Side chain swaps in a minibinder against a quaternary amine transporter

The target is an ABC-type quaternary amine transporter from Clostridia, or possibly one domain of it.

Target sequence: MSLNIEDLKVSLQKKEILHGISLEIQEGEFVSLLGKSGCGKTTLLKCIAGLLEQESGDIRIQGASVMDRQPKNRGTVIVFQDLRLFPHMTAEKNIAFPMELKKVPKKERKERVEELLRAVQLPGFGKRRMREMSGGQMQRVALARALAAEPRVLLLDEPFSGLDEGLRTEMARLVRKLHEAWKITTILVTHDKAEALRMSDRIALMEDGQILQYGTPEQMFCHPKTKKVAEYFGKVNYISGEVTGGRFVSPLFEKRTELPDGAYDAMIRPYSVRLQEKGDYAVEEVTFMGEMTEIRVRVPEKISPGGSILCQRMEGPGRPGRFRAGMKAGLAVETEGAVLFGHGMA

Starting minibinder: MKSMMENVLQMMEIVEMAMNPSDPRLKRMIELLEEMKAGIDENGAENVDVEEFRKILDELYRIVPSDMLGYKKFIENIDETEELLKKL

Modelled complex:
């Protein structure tokens, strides 16, 4: 086990920011801390690095508590959102800095800088000054510098914030590729669910200084523990029904369950709803989105709170059965992905 | 006793970790420390411009925020660097 956090509590200016965080991360694992701005993600990251003092709890790296260690002795390295590169030093001098701190011989430093520049896809950039480089190139230099420190745990603080979509995708691939090659235990702090879903071995969803759920991307998206988690990862429909004798029953579908008898809301993703040409529900709104079309259908509120069901269907050449506002439709639900929440559950 | 370069590198590390984008003093400190490092890289610690380095250390001492993370260690590095300069 590479990193273990036990009941970590942190207050800043007498306001509790972390409310007893517990989290375990395996050696070589890529974990995302996901949540809205202000939920405590960066605070947790700084505590791991020793830049903030916790009120209580413990942090262990490779089985040993680091609470009595200075930041430089924890084996952690942060790549900050503002990168904190030395602006008047070249790329190669920035990358070499951690090795200079460790007294790595000059010849070895030069060889490793060249290797790291190739690894971050900047061959030949050693003599470039920071002001001569793009934001994405500076991020690659910051990543190379972090790797030069040979961390036990790599901490990335919103590393893709401020990049356009194409560059963000490119950088995400690079970070994942480097992780796969080097197996450095990595924590990514992000507010972007798409980044967390595509990059992480596991995601810790944080809100108000607490972890709401911790699991693989598939577990987080397909098996949310609460409505709040489900809604964080995408649009949902809720279909009201009852469980009686191991079976959930609603006007739109039935499903076997081991849940106790009672009232439930079934969470169904819009792509699991299919429209049928015959039926009595009015199509209320149709929104073309390119690769898919989103269709809103009016239903009685007793079927679904808010009185509508959202359907998303993929577009393609020759696709028949176009729906327009004012048409009538039936609804069919793919039940395999349904998640049942008790009434009043958040 | 740490070498002059070791002291400068440690001061750079402390300021890097304490960086606050809204505090121009920290940006100025980074500029000054980069200048010292460049001088040592170009000339060797025994051949630095002693008067220029003293001016830099005096400015660093004057502007460093007393509430900066690592303040005590930063001041220790300034003092040690000044002692090393006296030996030149």
């Amino acid at each position: 086990m590479s990193l273990n956090i036990e009941d970590l509590k942190v207050s800043l200016q007498k306001k509790e920011i972390l409310h007893g965080i517990s989290l375990e991360i395996q050696e070589g694992e890529f974990v995302s801390l996901l949540g809205k701005s202000g939920c405590g993600k960066t605070t947790l990251l700084k505590c791991i690095a020793g830049l903030l003092e916790q009120e209580s709890g413990d942090i262990r790296i490779q089985g040993a508590s680091v609470m009595d260690r200075q930041p430089k002795n924890r084996g952690t390295v942060i790549v900050f959102q503002d990168l904190r590169l030395f602006p008047h030093m070249t790329a190669e001098k920035n990358i070499a800095f951690p090795m200079e701190l460790k007294k790595v011989p000059k010849k070895e430093r030069k060889e490793r800088v060249e290797e790291l520049l190739r690894a971050v896809q900047l061959p030949g950039f050693g003599k470039r000054r920071m002001r001569e480089m793009s934001g994405g190139q500076m991020q690659r230099v910051a990543l190379a510098r972090a790797l030069a420190a040979e961390p036990r745990v790599l901490l990335l603080d919103e590393p893709f914030s401020g990049l356009d979509e194409g560059l963000r995708t490119e950088m995400a691939r690079l970070v994942r590729k480097l992780h796969e090659a080097w197996k450095i235990t990595t924590i990514l702090v992000t507010h972007d669910k798409a980044e967390a879903l595509r990059m992480s071995d596991r995601i810790a969803l944080m809100e108000d200084g607490q972890i709401l759920q911790y699991g693989t991307p598939e577990q987080m998206f397909c098996h949310p523990k609460t409505k709040k988690v489900a809604e964080y990862f995408g649009k949902v429909n809720y279909i009201s029904g009852e469980v009686t004798g191991g079976r959930f029953v609603s006007p739109l579908f039935e499903k076997r369950t081991e849940l106790p008898d009672g009232a439930y809301d079934a969470m169904i993703r819009p792509y699991s709803v299919r429209l049928q040409e015959k039926g009595d529900y009015a199509v209320e709104e149709v929104t073309f989105m390119g690769e898919m079309t989103e269709i809103r259908v009016r239903v009685p509120e007793k079927i679904s709170p808010g009185g509508s069901i959202l359907c998303q269907r993929m577009e393609g050449p020759g696709r028949p059965g176009r729906f327009r506002a004012g048409m009538k439709a039936g609804l069919a639900v793919e039940t395999e992905g349904a998640v049942l929440f008790g009434h009043g559950m958040a | 006793m740490k070498s002059m370069m070791e002291n400068v590198l440690q001061m750079m590390e402390i300021v890097e970790m304490a960086m606050n984008p809204s505090d121009p003093r920290l940006k100025r400190m980074i500029e000054l420390l980069e200048e010292m490092k460049a001088g040592i890289d170009e000339n060797g610690a025994e051949n630095v411009d002693v008067e220029e380095f003293r001016k830099i250390l005096d400015e660093l001492y004057r502007i460093v925020p007393s509430d900066m993370l690592g303040y005590k260690k930063f001041i220790e590095n300034i003092d040690e660097t000044e002692e090393l300069l006296k030996k030149l």

Every structure and binding effect described here is computed rather than measured.

The first variant puts threonine in place of Leu9, which sits on the binder's first helix and rests against the target's Phe97, Glu100 and Leu101. With threonine installed, the design is predicted to be a far poorer binder, and no reliable bound arrangement emerges. Threonine is shorter, more polar and less comfortable in a helix, so it probably covers this largely greasy patch badly. The starting design remains the template, meaning the best design so far, on which each swap is made.

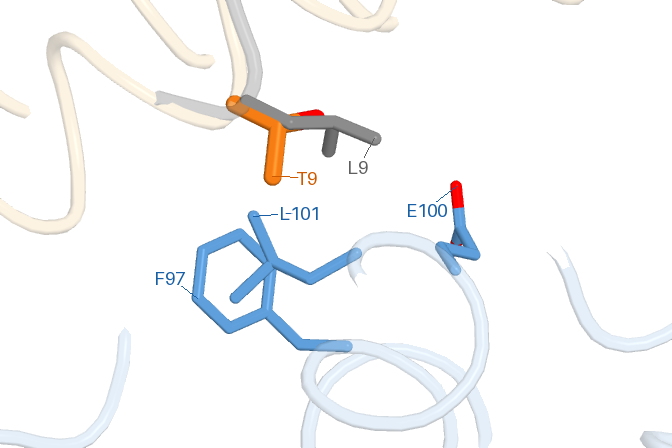
Threonine (orange) in place of Leu9 (gray), laid onto the template's pose, with the target's Phe97, Glu100 and Leu101 in blue. Throughout, dashed lines are the polar contacts of just the one model drawn; a bond that most other predictions lack is treated as absent in the text.

Next comes tyrosine in place of Glu16. This first-helix glutamate forms a salt bridge with the target's Arg145, lies against Phe86 and hydrogen bonds to Arg84 through its backbone. Per the model, the swap sharply lowers affinity, and it is dropped. Tyrosine keeps the backbone bond, touches all three target residues and adds a hydrogen bond to the backbone of the target's Ile78, while the binder's Met17 loses touch with the target's Phe80. The salt bridge is gone, and the added contacts apparently cannot make up for it.

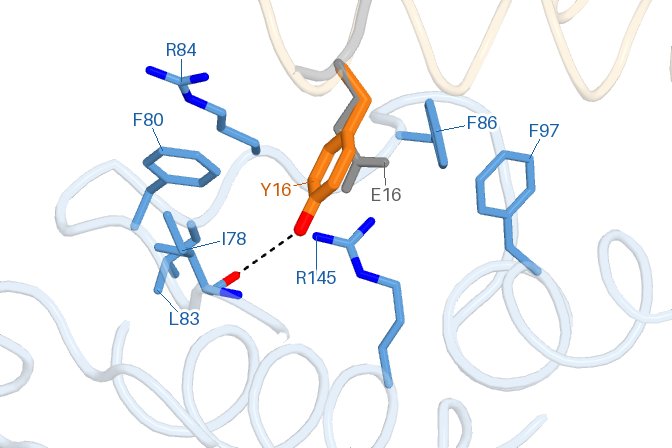
Tyrosine in place of Glu16, with target residues including Ile78, Arg84, Phe86 and Arg145.

Valine in place of Leu69 alters a binder loop residue that leans on the target's Leu51. Compared with the template, the computed outcome is a large loss, so leucine stays. The variant cannot be placed on the target with confidence. Valine is one carbon shorter and may simply fall short of its hydrophobic partner.

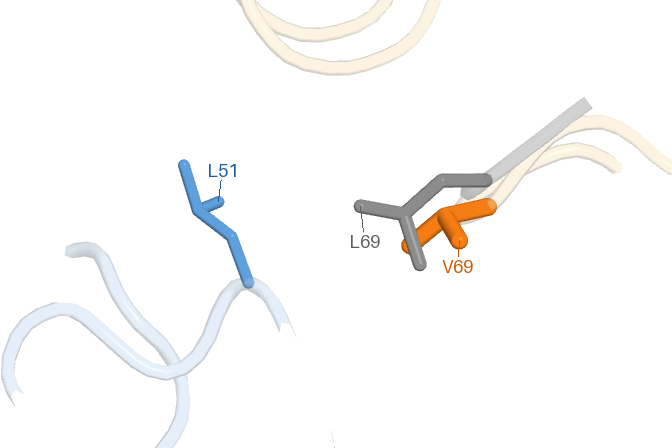
Valine in place of Leu69, laid onto the template's pose, with the target's Leu51.

On the binder's fourth helix, glutamate goes in place of Lys73, whose positive charge sits near the target's Lys72. Introduced into this binder, the swap is a predicted improvement. Glu73 forms a salt bridge with Lys72, so the likely reason is that a repulsion has become an attraction. The binder's Met17 again parts from the target's Phe80, which suggests that contact is dispensable. This variant becomes the template.

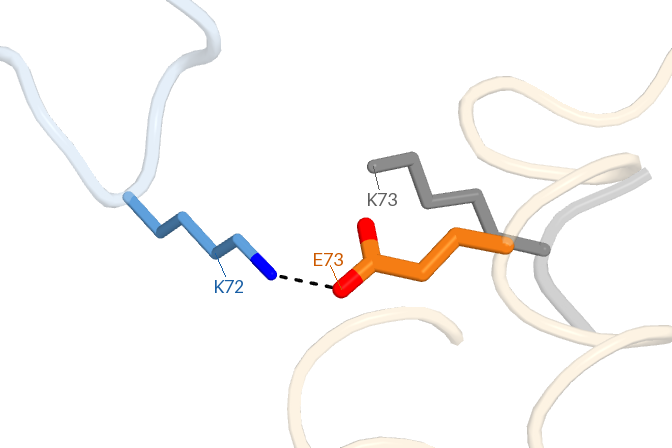
Glutamate in place of Lys73, with the target's Lys72.

Glutamine in place of Leu9 returns to the binder position facing the target's Phe97, Glu100 and Leu101. This variant is expected to associate far less readily than the template and is set aside. There is no trustworthy complex to inspect, but glutamine is long enough and suits helices, so its polar tip is the likely problem.

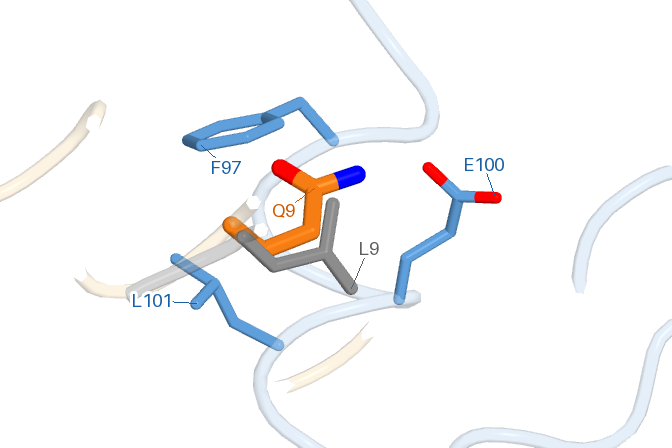
Glutamine in place of Leu9, overlaid on the template's pose, with the target's Phe97, Glu100 and Leu101.

Lysine in place of Glu16 reverses the binder's charge beside the target's Arg84, Phe86 and Arg145. With lysine there, the design is modelled as a much weaker binder, with no dependable placement on the target. The swap removes the salt bridge partner of Arg145 and presumably brings a positive charge up against both arginines. The template keeps Glu16.

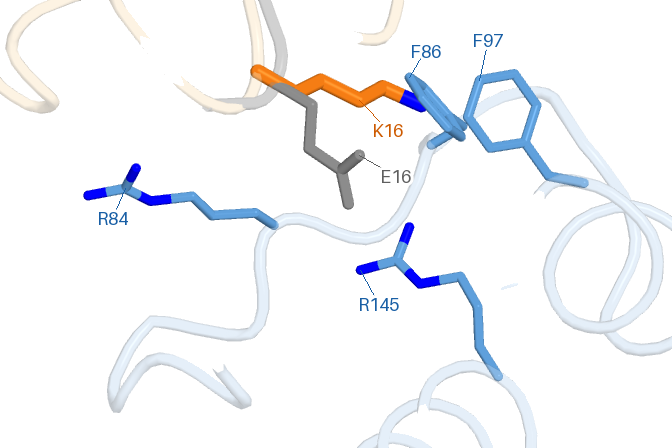
Lysine in place of Glu16, overlaid on the template's pose, with the target's Arg84, Phe86, Phe97 and Arg145.

Tyrosine in place of Leu9 offers an aromatic ring to the target's Phe97, Glu100 and Leu101. According to the model, this probably cuts affinity steeply, so leucine is retained. The bound arrangement is again uncertain. The rigid ring may be too bulky, or its hydroxyl unwelcome, since all three replacements tried here carry a polar group.

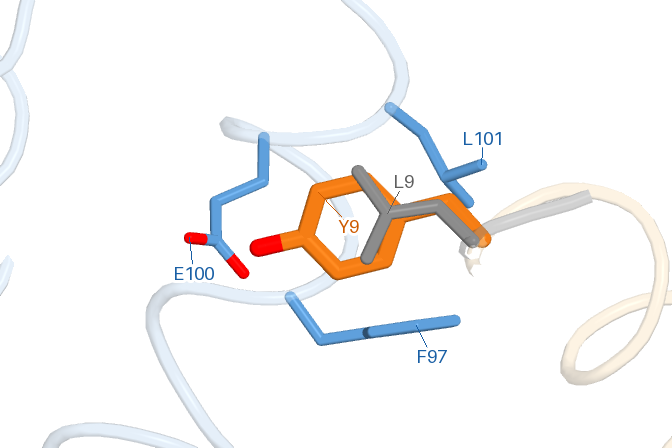
Tyrosine in place of Leu9, laid onto the template's pose, with the target's Phe97, Glu100 and Leu101.

On the binder's second helix, glutamine goes in place of Glu34, which touches the target's Phe86, His88 and Met89 and hydrogen bonds to the backbone of His88. The predicted outcome relative to the template is a loss, and the swap is discarded. Glutamine still meets Phe86 and His88 but gives up the hydrogen bond and the Met89 contact. A charged carboxylate is probably a better partner for this loop's backbone than a neutral amide of similar shape.

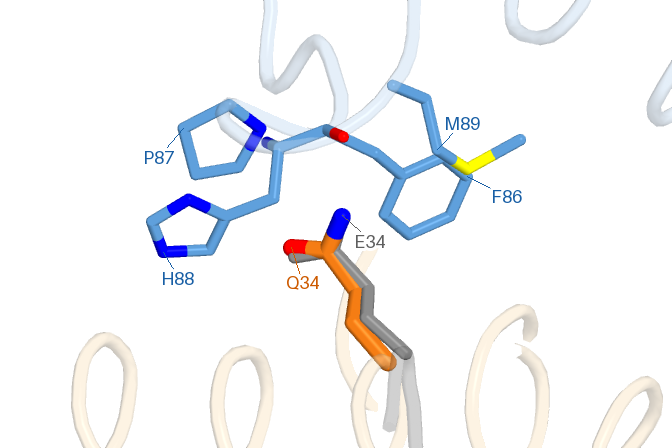
Glutamine in place of Glu34, with the target's Phe86, Pro87, His88 and Met89.

Glutamine in place of Glu73 neutralizes the binder residue paired with the target's Lys72. In this binder, the swap is a computed setback, so glutamate stays. Gln73 makes no lasting contact with the target, and the binder's Met19 stops resting against the target's Arg84. The result suggests that the attraction to Lys72 has value of its own, beyond removing the original repulsion.

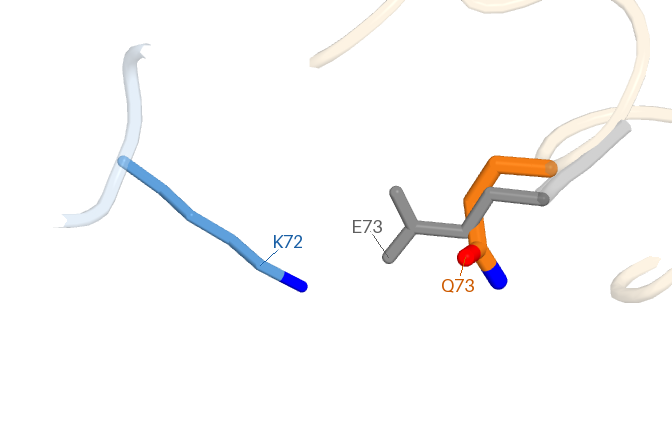
Glutamine in place of Glu73, with the target's Lys72.

Glutamate in place of Met19 changes a binder loop residue that lies against the target's Arg84 and bonds to it through the backbone. The variant is predicted to associate about as readily as the template and is not carried forward. Glu19 only grazes Arg84, and the binder's Met17 also loses its backbone bond to that arginine. However, the binder's Ala18 gains such a bond and its Pro21 moves into contact, so the loop seems to trade one hold for a comparable one.

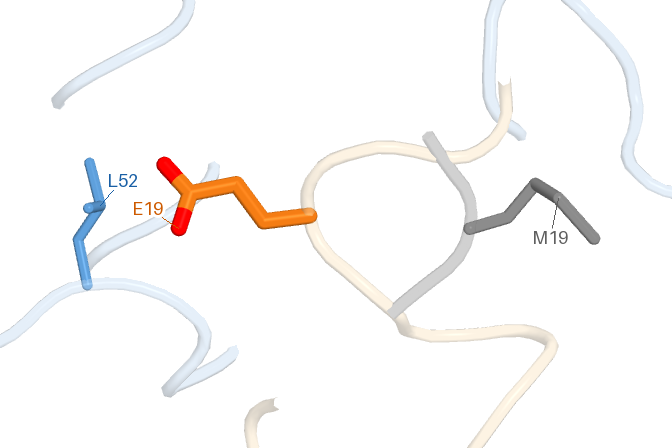
Glutamate in place of Met19, with the template laid onto the variant's pose and the target's Leu52 drawn.

Tyrosine in place of Leu26 changes a position on the binder's second helix that has no persistent contact with the target. With tyrosine installed, the design is predicted to be a better binder, and it becomes the template. Tyr26 makes no regular contact either, so the interface contacts do not explain the gain. An effect on the binder's own fold is possible, but that is a guess.

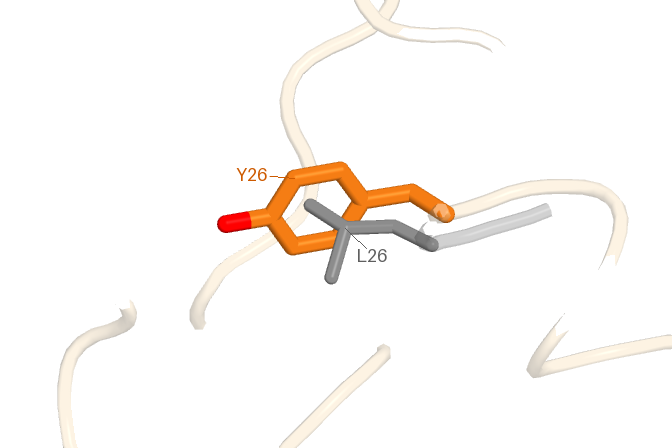
Tyrosine in place of Leu26, with no target residue near enough to draw.

Phenylalanine in place of Leu69 enlarges the binder loop residue beside the target's Leu51. Per the model, affinity hardly changes, and the template keeps leucine. The ring holds on to Leu51 and also reaches the target's Pro71. Taken with the valine result, this suggests that the position needs enough hydrophobic reach, beyond which extra bulk adds little.

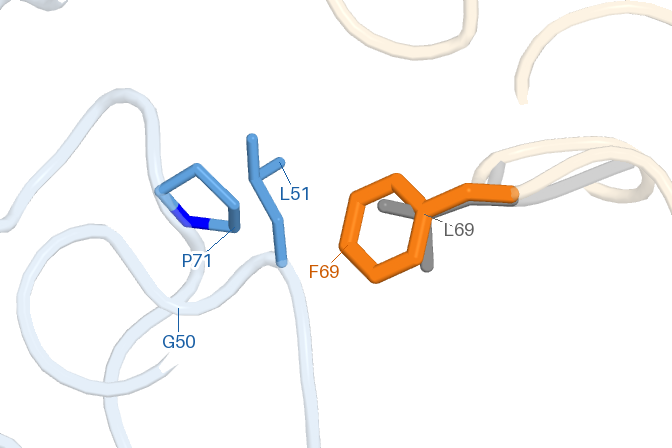
Phenylalanine in place of Leu69, with the target's Gly50, Leu51 and Pro71.

Leucine in place of Glu31 alters a second-helix residue that only brushes the target's His88. Against the template, the computed outcome is a wash, and the swap is not kept. Leu31 settles against His88, and the binder's Glu34 gains a hydrogen bond to that histidine. The binder's Pro21 meets the target's Asp82 and Arg84, while its Met19 no longer lies against Arg84. These changes may be minor, or they may cancel out.

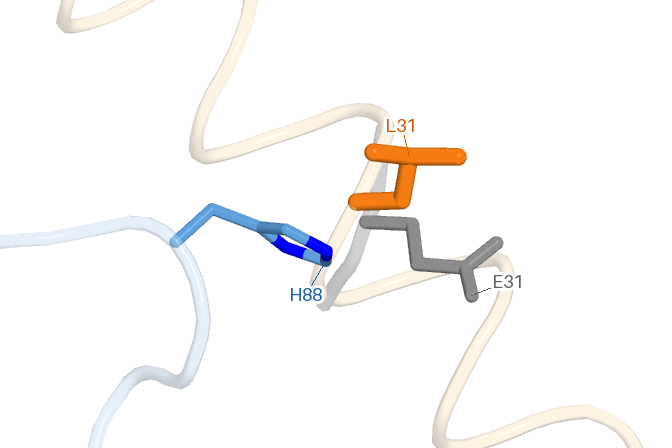
Leucine in place of Glu31, with the target's His88.

Tryptophan in place of Glu6 changes a first-helix residue that runs alongside the target's Lys103 and forms a salt bridge with it. Introduced here, the swap is a major predicted setback, leaving no credible bound arrangement, and it is rejected. Losing the charge pair is a likely cause, though the large ring may also fit poorly.

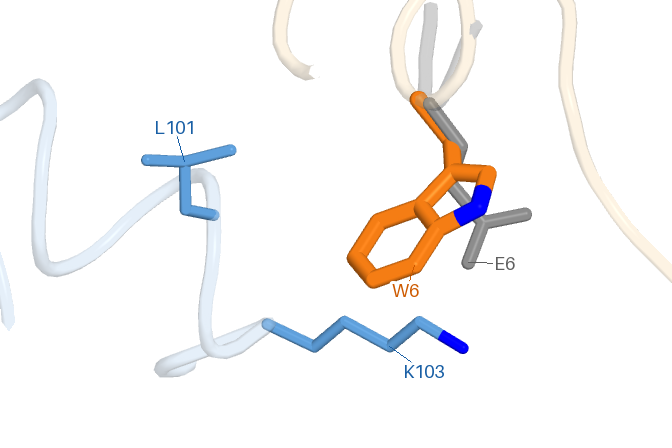
Tryptophan in place of Glu6, laid onto the template's pose, with the target's Leu101 and Lys103.

The best design overall carries glutamate in place of Lys73 and tyrosine in place of Leu26. It is predicted to bind far better than the starting design, and its interface is modelled with confidence.

Final sequence: MKSMMENVLQMMEIVEMAMNPSDPRYKRMIELLEEMKAGIDENGAENVDVEEFRKILDELYRIVPSDMLGYKEFIENIDETEELLKKL

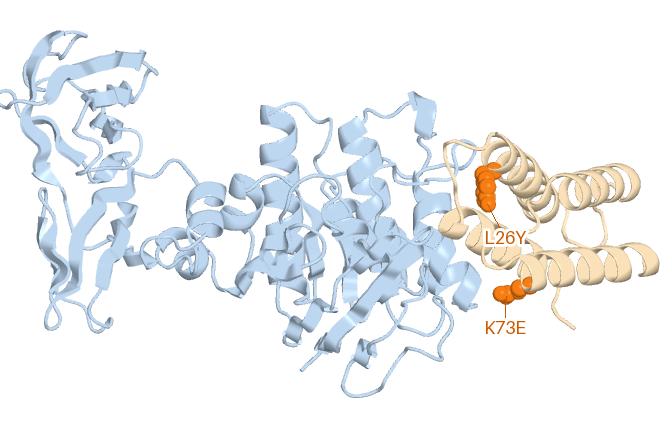
The whole final complex, with the target in pale blue, the binder in pale orange and its changed side chains, Tyr26 and Glu73, as orange spheres.

Against this target, the predictions favor well-fitted hydrophobic side chains flanked by acidic ones. Binder position 9 does best with leucine against the target's Phe97 and Leu101, and position 69 with leucine or phenylalanine against the target's Leu51. The binder's Met12, Glu13, Met17, Ile30 and Lys37 also line the interface, though none is varied here.

Glutamate is favored at binder positions 6, 16 and 73, opposite the target's Lys103, Arg145 and Lys72, and at position 34, where it bonds to the backbone of the target's His88 and Met89. Tyrosine is preferred at binder position 26 for reasons the contacts leave open, while positions 19 and 31 tolerate the swaps tried. The predictions argue against polar or oversized residues at position 9, a shorter side chain at position 69, and giving up any of those four glutamates, even for a residue that touches more of the target.